# Swapping side chains on an antibody Fv against an anti-sigma-factor antagonist

The binder covers a mostly helical surface of an anti-sigma-factor antagonist from Gammaproteobacteria. Aliphatic side chains mix there with serines and a glycine, alongside aromatic rings, arginines and a few acidic groups. Neighbouring loops complete the site.

Target sequence: MANIFYISLPERFDFYHHKKFTNDYQKAFLEEDIKHLVLDFSRVLYIDSSALGMMVLLHRKALERQISTAIRGLHGQAEEIINIANMGRLYLVERDV

The binder is an antibody Fv, made of the variable domains of a heavy chain (HC) and a light chain (LC).

Starting design: VH: QVQLQESGPGLVKPSETLSLTCTVSGFTDDFYPWHWVRQAPGKGLEWLGVIIFGEITVYNTPFTSRLTISVDTSKNQFSLKLSSVTAADTAVYYCARTDLGGLEHWGQGTLVTVSS VL: EIVLTQSPDFQSVTPKEKVTITCRASQSVSSALHWYQQKPDQSPKLLIKHASTLESGIPSRFSGSGSGTDFTLTINSLEAEDAATYYCQQNLLLPSTFGQGTKLEIK

In silico complex, binder last:
Amino acid sequence: MANIFYISLPERFDFYHHKKFTNDYQKAFLEEDIKHLVLDFSRVLYIDSSALGMMVLLHRKALERQISTAIRGLHGQAEEIINIANMGRLYLVERDV
Amino acid sequence: QVQLQESGPGLVKPSETLSLTCTVSGFTDDFYPWHWVRQAPGKGLEWLGVIIFGEITVYNTPFTSRLTISVDTSKNQFSLKLSSVTAADTAVYYCARTDLGGLEHWGQGTLVTVSS
Amino acid sequence: EIVLTQSPDFQSVTPKEKVTITCRASQSVSSALHWYQQKPDQSPKLLIKHASTLESGIPSRFSGSGSGTDFTLTINSLEAEDAATYYCQQNLLLPSTFGQGTKLEIK
């Protein structure tokens, strides 16, 4: 398939999602040819400070492995929080075509 | 196990910059969100802002033009600077950490008085 | 910004009575509502996280309930040491916000 791994996030992306989020991106790092990791925010309505921290950590780990990080499906209040936190410095924010 | 301690001048003159430091003893993990919260005498708690991994900051709306939160990881410290202070900024200032969504750890607080 | 409104602002209570404090959010915060106790000249202490989860070391007479916009903190048999000010907080949507506080005094 592609060199892209997708992680689908839940409606409420907060610290309770930490274990699943970590498991998902650790699976991505086991793929031999992965070049791009995309977080799918299409279901996300709520995001807290702990989730922002998890995203920073993921970006750092991905950068060490030369894997790019991106976001798709961003909307609503989650989009406002991603913008206020200036997460575009770390994640390429994809737009719907 | 984590202990937080605020420090800084207790008295600041109007129009000057209030500067505080939170020293974190024990294990320091960049993953955790680090907060500043204040409480004016006889008033409620007011959230000021958060810093995450020393890179991501979010400030409460009234403070976006005056507040800076920063980290010195070599000293296990994070800092607050609030410019152009008035008497309305007189408060006890707390640093705090989120572990599992709440503010599980708090410093003891430090009173800062803004007075001529 | 999410406004949290607590009720009542103040309550004078007799030991052993049941006390109920409410917190209403201006929009849904799901279950991400936390309760704090603050005694005079002390830092706030986390009591209940995520509406209903009791923090380690907190007496079982404290409980919380609610979801969405309406939340309740309950003290089932008030003790003298429970005289304090209680705050709710949402820390899900930025900026994080606190309720205005509820002061409990012992008669």

Binder residues carry the label HC or LC, and numbering runs sequentially along each chain, without an antibody numbering scheme. All structures and binding outcomes here are computed, not measured. Each candidate is built on the best design so far and compared with it.

## Candidate 1: HC Pro33→Gly / LC Ser30→Arg

If HC Pro33→Gly / LC Ser30→Arg is applied to the binder, binding is predicted to go down. In the starting design, HC Pro33 in CDR-H1 rests against target Ser49, and LC Ser30 in CDR-L1 hydrogen-bonds to target Arg12. The variant cannot be placed reliably, so its contacts are unknown. An arginine facing another arginine may be unfavorable, but neither swap is tested alone. The starting design stays.

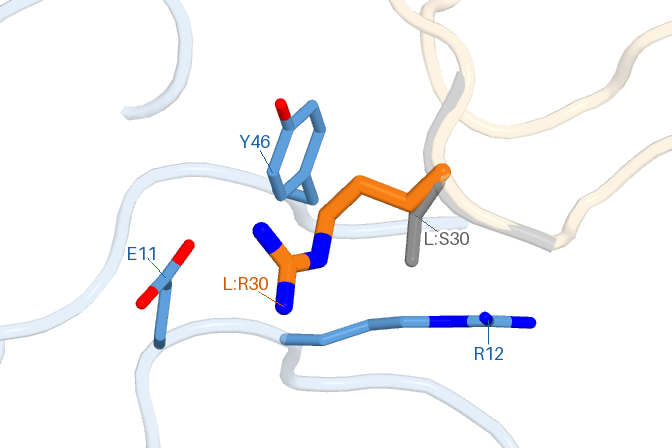
LC Ser30→Arg, laid onto the earlier pose, with the old side chain in gray, the new one in orange and target Glu11, Arg12 and Tyr46 in blue. Only one of the repeated predictions is pictured each time, with dashes for its possible hydrogen bonds; the text goes by what most predictions agree on, which may be fewer bonds.

## Candidate 2: HC Pro33→Gly / HC Leu100→Asn

Predicted binding after HC Pro33→Gly / HC Leu100→Asn is weaker. The proline ring beside target Ser49 is removed again, and the CDR-H3 leucine that lies against target Phe15 becomes a polar amide. No trustworthy pose emerges to show which change matters, and neither is kept.

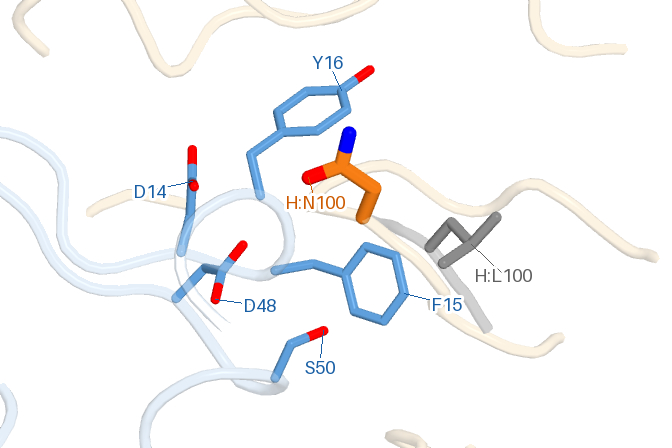
HC Leu100→Asn with target Asp14, Phe15, Tyr16, Asp48 and Ser50.

## Candidate 3: HC Asp99→Gly

If we introduce HC Asp99→Gly, we see looser binding in the prediction. This CDR-H3 aspartate only grazes target Ser50, and the variant's placement is uncertain, so contacts do not explain the loss. Glycine allows more backbone shapes, which might unsettle the loop in this particular sequence context. We continue from the starting design.

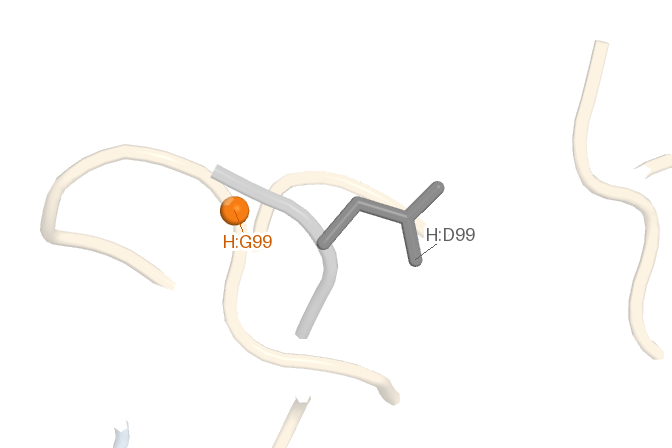
HC Asp99→Gly, with no target residue close enough to be drawn.

## Candidate 4: LC Leu92→Tyr

As a result of LC Leu92→Tyr, predicted affinity rises greatly. The leucine in CDR-L3 touches target Tyr46. Tyrosine keeps that contact and also reaches target Gln77, with which it makes a hydrogen bond involving the backbone. Elsewhere, HC Pro33, HC Glu55 and HC Leu100 pick up target Ser50, Val56 and Tyr16 respectively, while the losses include the bond from LC Ser30 to target Arg12.

A broad aromatic ring suits a neighbouring ring and amide, though the gain may also reflect a resettling of the whole interface. This becomes the best design so far.

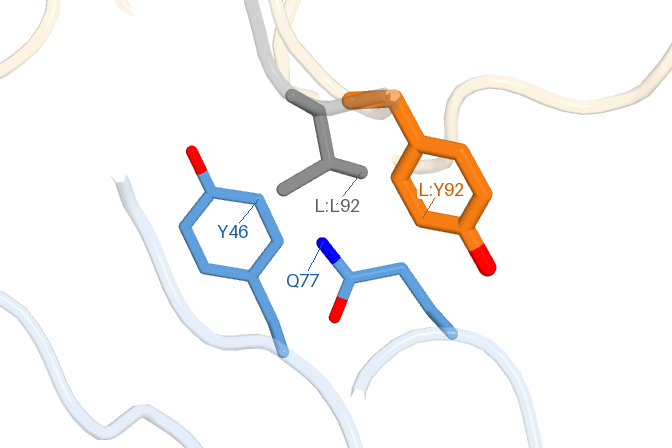
LC Leu92→Tyr with target Tyr46 and Gln77, the old binder laid onto the new pose.

## Candidate 5: HC Phe53→Gly / HC Leu100→Asp

With HC Phe53→Gly / HC Leu100→Asp, the binder is expected to bind more tightly. HC Phe53 in CDR-H2 lies across target Val56, Leu57 and Arg60. Glycine gives up that packing but retains the backbone hydrogen bond to target Arg60. HC Asp100 loses the leucine's contact with target Phe15, stays against target Tyr16 and adds a hydrogen bond to it, despite the like charges of target Asp14 and Asp48 nearby.

Less bulk may let CDR-H2 sit more comfortably on the helix, or the new hydrogen bond may help. The two cannot be separated here, and both swaps are carried forward.

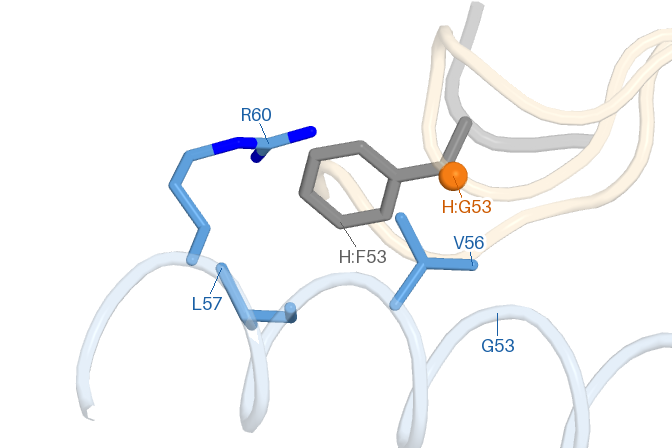
HC Phe53→Gly with target Gly53, Val56, Leu57 and Arg60.

## Candidate 6: HC Asp29→Arg / HC Asp99→Gly / LC Pro95→Lys

For HC Asp29→Arg / HC Asp99→Gly / LC Pro95→Lys, the computed call is better binding. HC Arg29 brushes target Phe15 and His18, where the aspartate has no lasting contact. HC Gly99 preserves a backbone hydrogen bond to target Ser50 that appears in candidate 5. Neither residue at LC position 95 steadily engages the target.

HC Asp30, HC Asp100 and LC Leu94 gain contacts with target Leu57, Phe15 and Ser49 respectively, which suggests an indirect effect through loop shape. All three swaps are kept, including one that fares worse alone in candidate 3. Its new neighbours may suit it, or its companions may outweigh its cost.

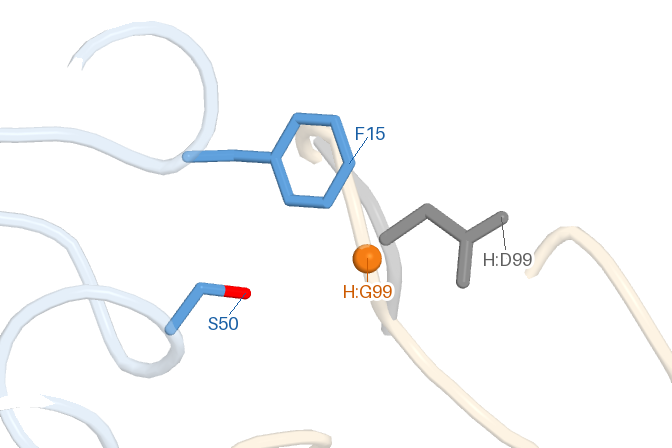
HC Asp99→Gly with target Phe15 and Ser50.

## Candidate 7: LC Tyr92→His

If LC Tyr92→His is applied, predicted binding stays about flat. Histidine gives up the tyrosine's packing against target Tyr46 and Gln77 and its backbone hydrogen bond, only skimming target Gln77 and Ile81. New contacts from HC Arg29 to target His18 and from LC Leu93 to target Ile84 may compensate. The tyrosine stays.

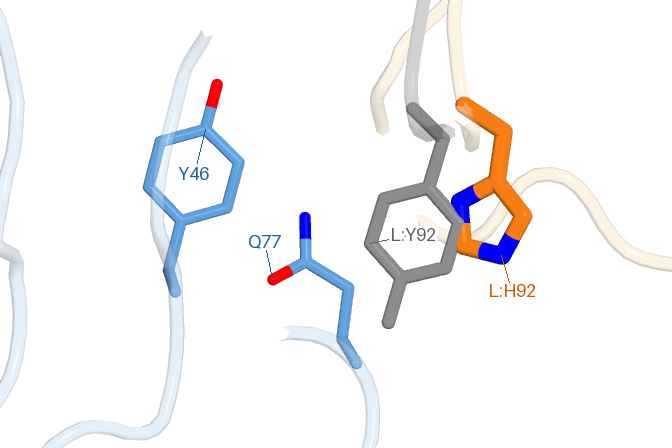
LC Tyr92→His with target Tyr46 and Gln77.

## Candidate 8: LC Ala32→Trp / LC Leu93→Ser / LC Leu94→Tyr

Modelled binding after LC Ala32→Trp / LC Leu93→Ser / LC Leu94→Tyr is much weaker. Unlike the alanine, LC Trp32 reaches target Tyr46, Ile47 and Asp48. LC Tyr94 keeps the leucine's contacts with target Ser49, Leu52 and Ile81 and adds hydrogen bonds to the target backbone from Ile47 to Ser49. However, LC Ser93 loses the leucine's close fit against target Glu80 and Ile81, and LC Tyr92 loses its bond to target Gln77.

Added contacts need not help, since large rings may strain the fit or displace water from polar groups. All three swaps are dropped.

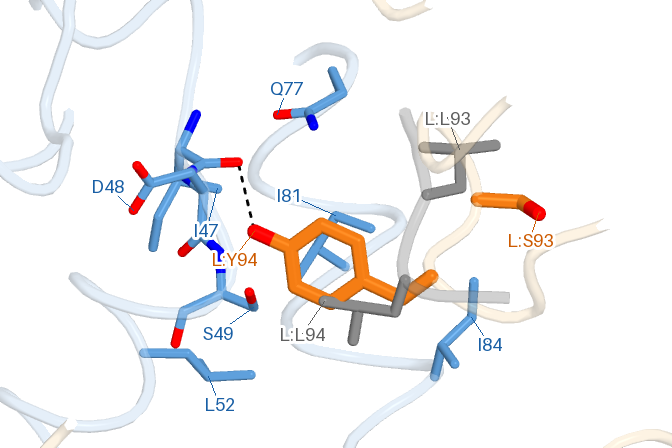
LC Leu94→Tyr / LC Leu93→Ser with target Ile47, Asp48, Ser49, Leu52, Gln77, Ile81 and Ile84.

## Candidate 9: HC Gly53→Tyr

If we introduce HC Gly53→Tyr, the prediction shows far looser binding. Tyrosine keeps the backbone bond to target Arg60 and covers target Val56, Leu57 and Arg60, much like the earlier phenylalanine. Meanwhile HC Asp30 loses target Leu57. This lone swap suggests that a ring here crowds the binder's loops against the helix, at a cost greater than its packing repays. Glycine remains.

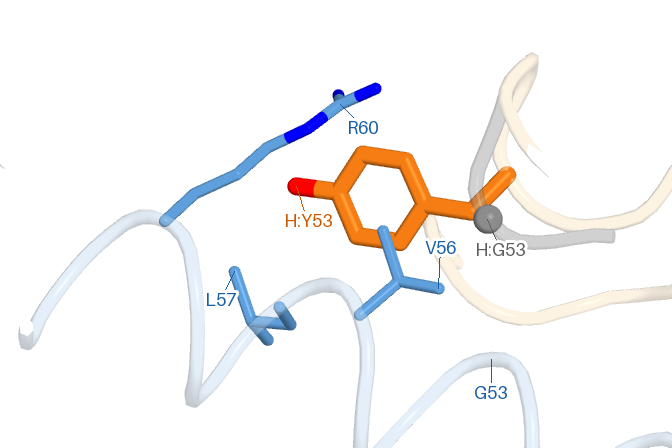
HC Gly53→Tyr with target Gly53, Val56, Leu57 and Arg60.

## Candidate 10: HC Phe31→Leu / HC Glu55→Phe / LC Leu93→Thr

As a result of HC Phe31→Leu / HC Glu55→Phe / LC Leu93→Thr, a great deal of predicted affinity is lost. HC Phe31 nestles among target Phe15, His18, Ser50, Gly53 and Met54, whereas leucine hardly reaches target Gly53 and Leu57. HC Phe55 touches target Val56 and Arg89 but cannot replace the glutamate's salt bridges to target Arg60 and Arg89. LC Thr93 lets go of target Glu80 and Ile81. Lost packing and lost charge pairing are both plausible causes, and the candidate is set aside.

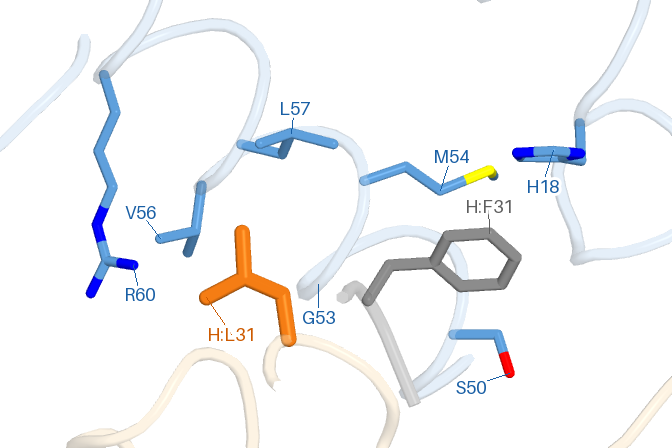
HC Phe31→Leu with target residues including His18, Ser50, Gly53, Met54 and Leu57.

## Candidate 11: HC Ile52→Arg / HC Thr98→Val / HC Asp100→Tyr

With HC Ile52→Arg / HC Thr98→Val / HC Asp100→Tyr, the binder is expected to bind much less tightly. Before the swaps, HC Ile52 sits against target Ser49 and Leu52, HC Thr98 lightly touches target Ser49 and Ser50, and HC Asp100 meets target Phe15 and hydrogen-bonds to target Tyr16. The variant has no dependable pose. Burying a long, charged arginine beside target Leu52 could be costly, but that is conjecture. None of the swaps is kept.

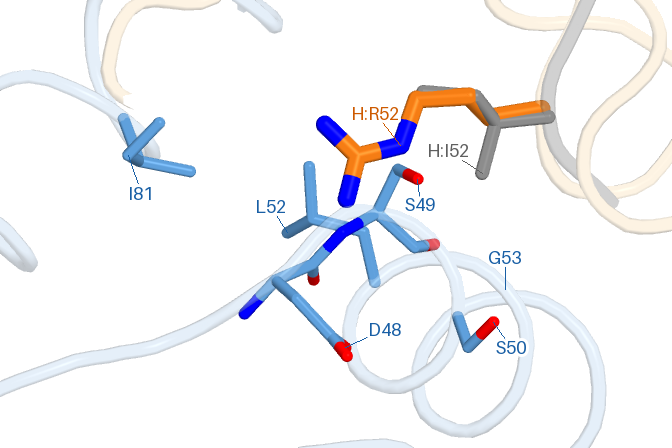
HC Ile52→Arg, laid onto the earlier pose, with target Asp48, Ser49, Ser50, Leu52, Gly53 and Ile81.

## Candidate 12: HC Pro33→Gly / LC Tyr92→Leu

For HC Pro33→Gly / LC Tyr92→Leu, the computed call is little difference in binding. Glycine loses the proline's contacts with target Ser49 and Ser50. Leucine still touches target Gln77, but without the hydrogen bond or the contact with target Tyr46. HC Ile56 gains target Val56 and LC Leu93 gains target Gln77, perhaps offsetting these losses. Together with candidate 7, this suggests that the tyrosine's earlier advantage depends on the surrounding sequence. The best design so far is unchanged.

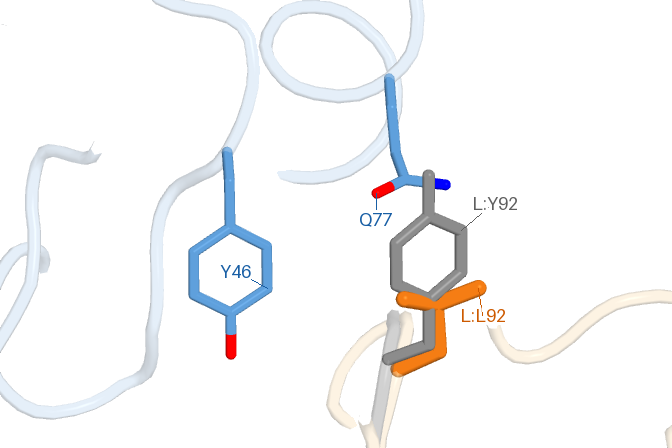
LC Tyr92→Leu with target Tyr46 and Gln77.

## Candidate 13: HC Ile56→Trp / HC Asp100→Trp

If HC Ile56→Trp / HC Asp100→Trp is applied, predicted binding goes down sharply. HC Trp56 keeps the isoleucine's contacts with target Ala85 and Met87, extends to target Arg89 and Leu90, and hydrogen-bonds to the backbone of target Ala85. HC Trp100 touches target Tyr16 but loses the hydrogen bond to it and the contact with target Phe15.

HC Glu55 also loses its salt bridge to target Arg60, and HC Phe31 and HC Gly99 both part from target Ser50. The bulky rings probably disturb the surrounding fit, and neither is retained.

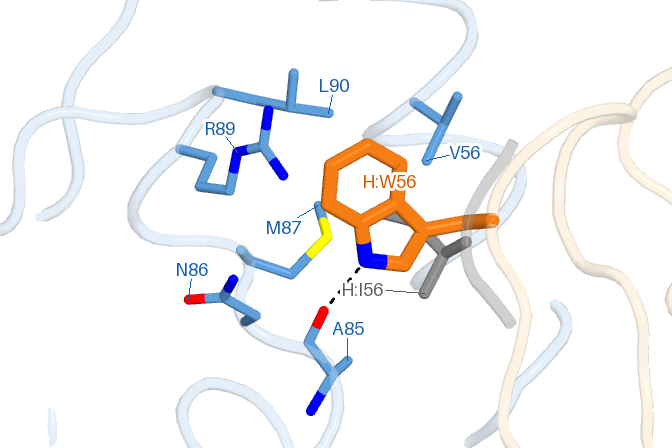
HC Ile56→Trp with target Val56, Ala85, Asn86, Met87, Arg89 and Leu90.

## Candidate 14: LC Leu93→Asn

Predicted binding after LC Leu93→Asn is about the same. The leucine lies against target Glu80 and Ile81, while asparagine makes only glancing contact with these and with target Ile84. Neighbouring LC Leu94 now settles against target Ile84 and may make up the difference. Close packing at LC position 93 thus seems dispensable, though the leucine stays.

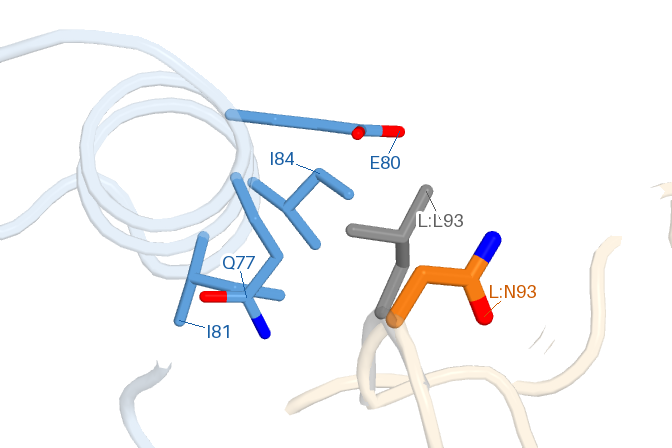
LC Leu93→Asn with target Gln77, Glu80, Ile81 and Ile84.

## Candidate 15: HC Phe31→Asp / HC Gly53→Glu / HC Glu55→Leu

If we introduce HC Phe31→Asp / HC Gly53→Glu / HC Glu55→Leu, we see looser modelled binding. HC Asp31 holds none of the phenylalanine's contacts. HC Glu53 keeps the backbone bond to target Arg60, adds a salt bridge to it and touches target Gly53 and Val56. HC Leu55 meets target Val56 and Leu90 and makes a backbone hydrogen bond to target Arg89, but forfeits the glutamate's salt bridges. Relocating the negative charge apparently does not cover the combined losses, and the swaps are discarded.

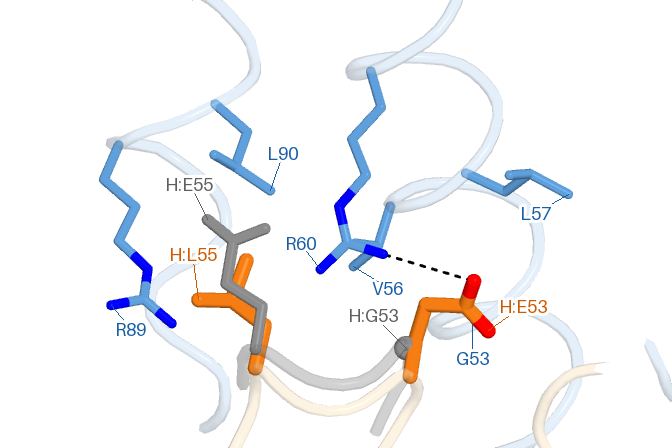
HC Glu55→Leu / HC Gly53→Glu with target Gly53, Val56, Leu57, Arg60, Arg89 and Leu90.

## Candidate 16: HC Gly53→Ala

As a result of HC Gly53→Ala, predicted affinity is neither clearly gained nor lost. Alanine retains the backbone bond to target Arg60 and sets its methyl group against target Gly53 and Val56. Read alongside candidate 9, this suggests that the position accommodates a small side chain much more easily than a ring. Glycine is kept.

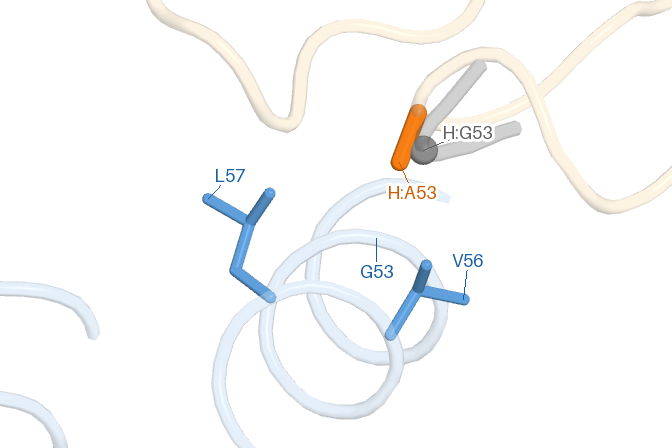
HC Gly53→Ala with target Gly53, Val56 and Leu57.

## Candidate 17: HC Ile56→Val / LC Tyr92→Pro / LC Leu94→Asn

With HC Ile56→Val / LC Tyr92→Pro / LC Leu94→Asn, the binder is expected to bind far less tightly. HC Val56 keeps target Ala85 and Met87 and adds target Val56. LC Pro92 loses target Tyr46 and Gln77, while LC Asn94 leaves target Ser49 and Leu52 and scarcely reaches target Ile81. Since histidine and leucine are tolerated at LC position 92, proline's backbone constraint or the lost hydrophobic contacts of LC Leu94 are plausible causes, though neither is isolated. These swaps are not adopted.

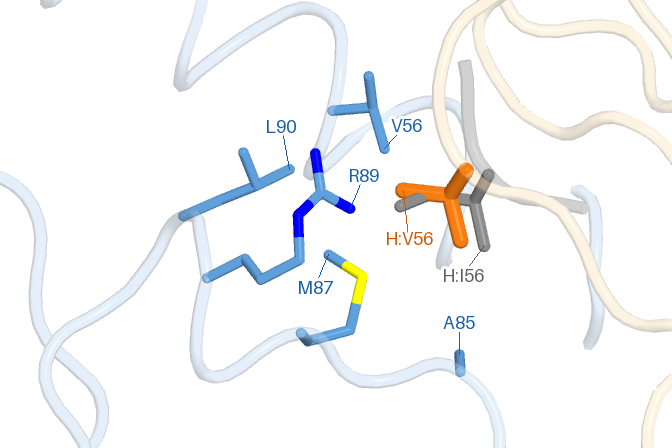
HC Ile56→Val with target Val56, Ala85, Met87, Arg89 and Leu90.

## The resulting design

The best design overall is candidate 6, which has a confidently modelled interface and is predicted to bind far better than the start. It carries HC Asp29→Arg / HC Phe53→Gly / HC Asp99→Gly / HC Leu100→Asp / LC Leu92→Tyr / LC Pro95→Lys.

Final sequence: VH: QVQLQESGPGLVKPSETLSLTCTVSGFTRDFYPWHWVRQAPGKGLEWLGVIIGGEITVYNTPFTSRLTISVDTSKNQFSLKLSSVTAADTAVYYCARTGDGGLEHWGQGTLVTVSS VL: EIVLTQSPDFQSVTPKEKVTITCRASQSVSSALHWYQQKPDQSPKLLIKHASTLESGIPSRFSGSGSGTDFTLTINSLEAEDAATYYCQQNYLLKSTFGQGTKLEIK

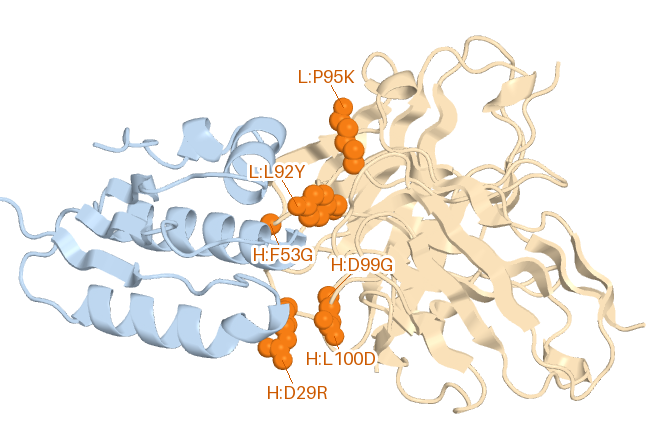
The whole final complex, with the target in pale blue, the binder in pale orange and the side chains that differ from the start as orange spheres.

## What this target wants from a binder

The predictions favor hydrophobic side chains fitted to the target's helices. HC Phe31 supplies a ring near target Phe15, His18 and Met54. Aliphatic HC Ile52 and LC Leu94 meet at target Ser49 and Leu52, and HC Ile56 covers target Ala85 and Met87. Among polar groups, the favored design pairs HC Glu55 with target Arg60 and Arg89, and HC Asp100 with target Tyr16. These positions change only in combinations, so their individual importance is inferred.

Single swaps support glycine or alanine at HC position 53, where the backbone bonds to target Arg60. Tyrosine at LC position 92, against target Tyr46 and Gln77, brings a large predicted gain in the starting design but is replaceable later. LC position 93 tolerates asparagine. HC Gly99 bonds to target Ser50 through the backbone, but is unfavorable when introduced alone at the start.

The predictions argue against a large ring at HC position 53, and against combinations that strip away the hydrophobic contacts and salt bridges or crowd the interface with tryptophan and tyrosine, even when those rings make new contacts.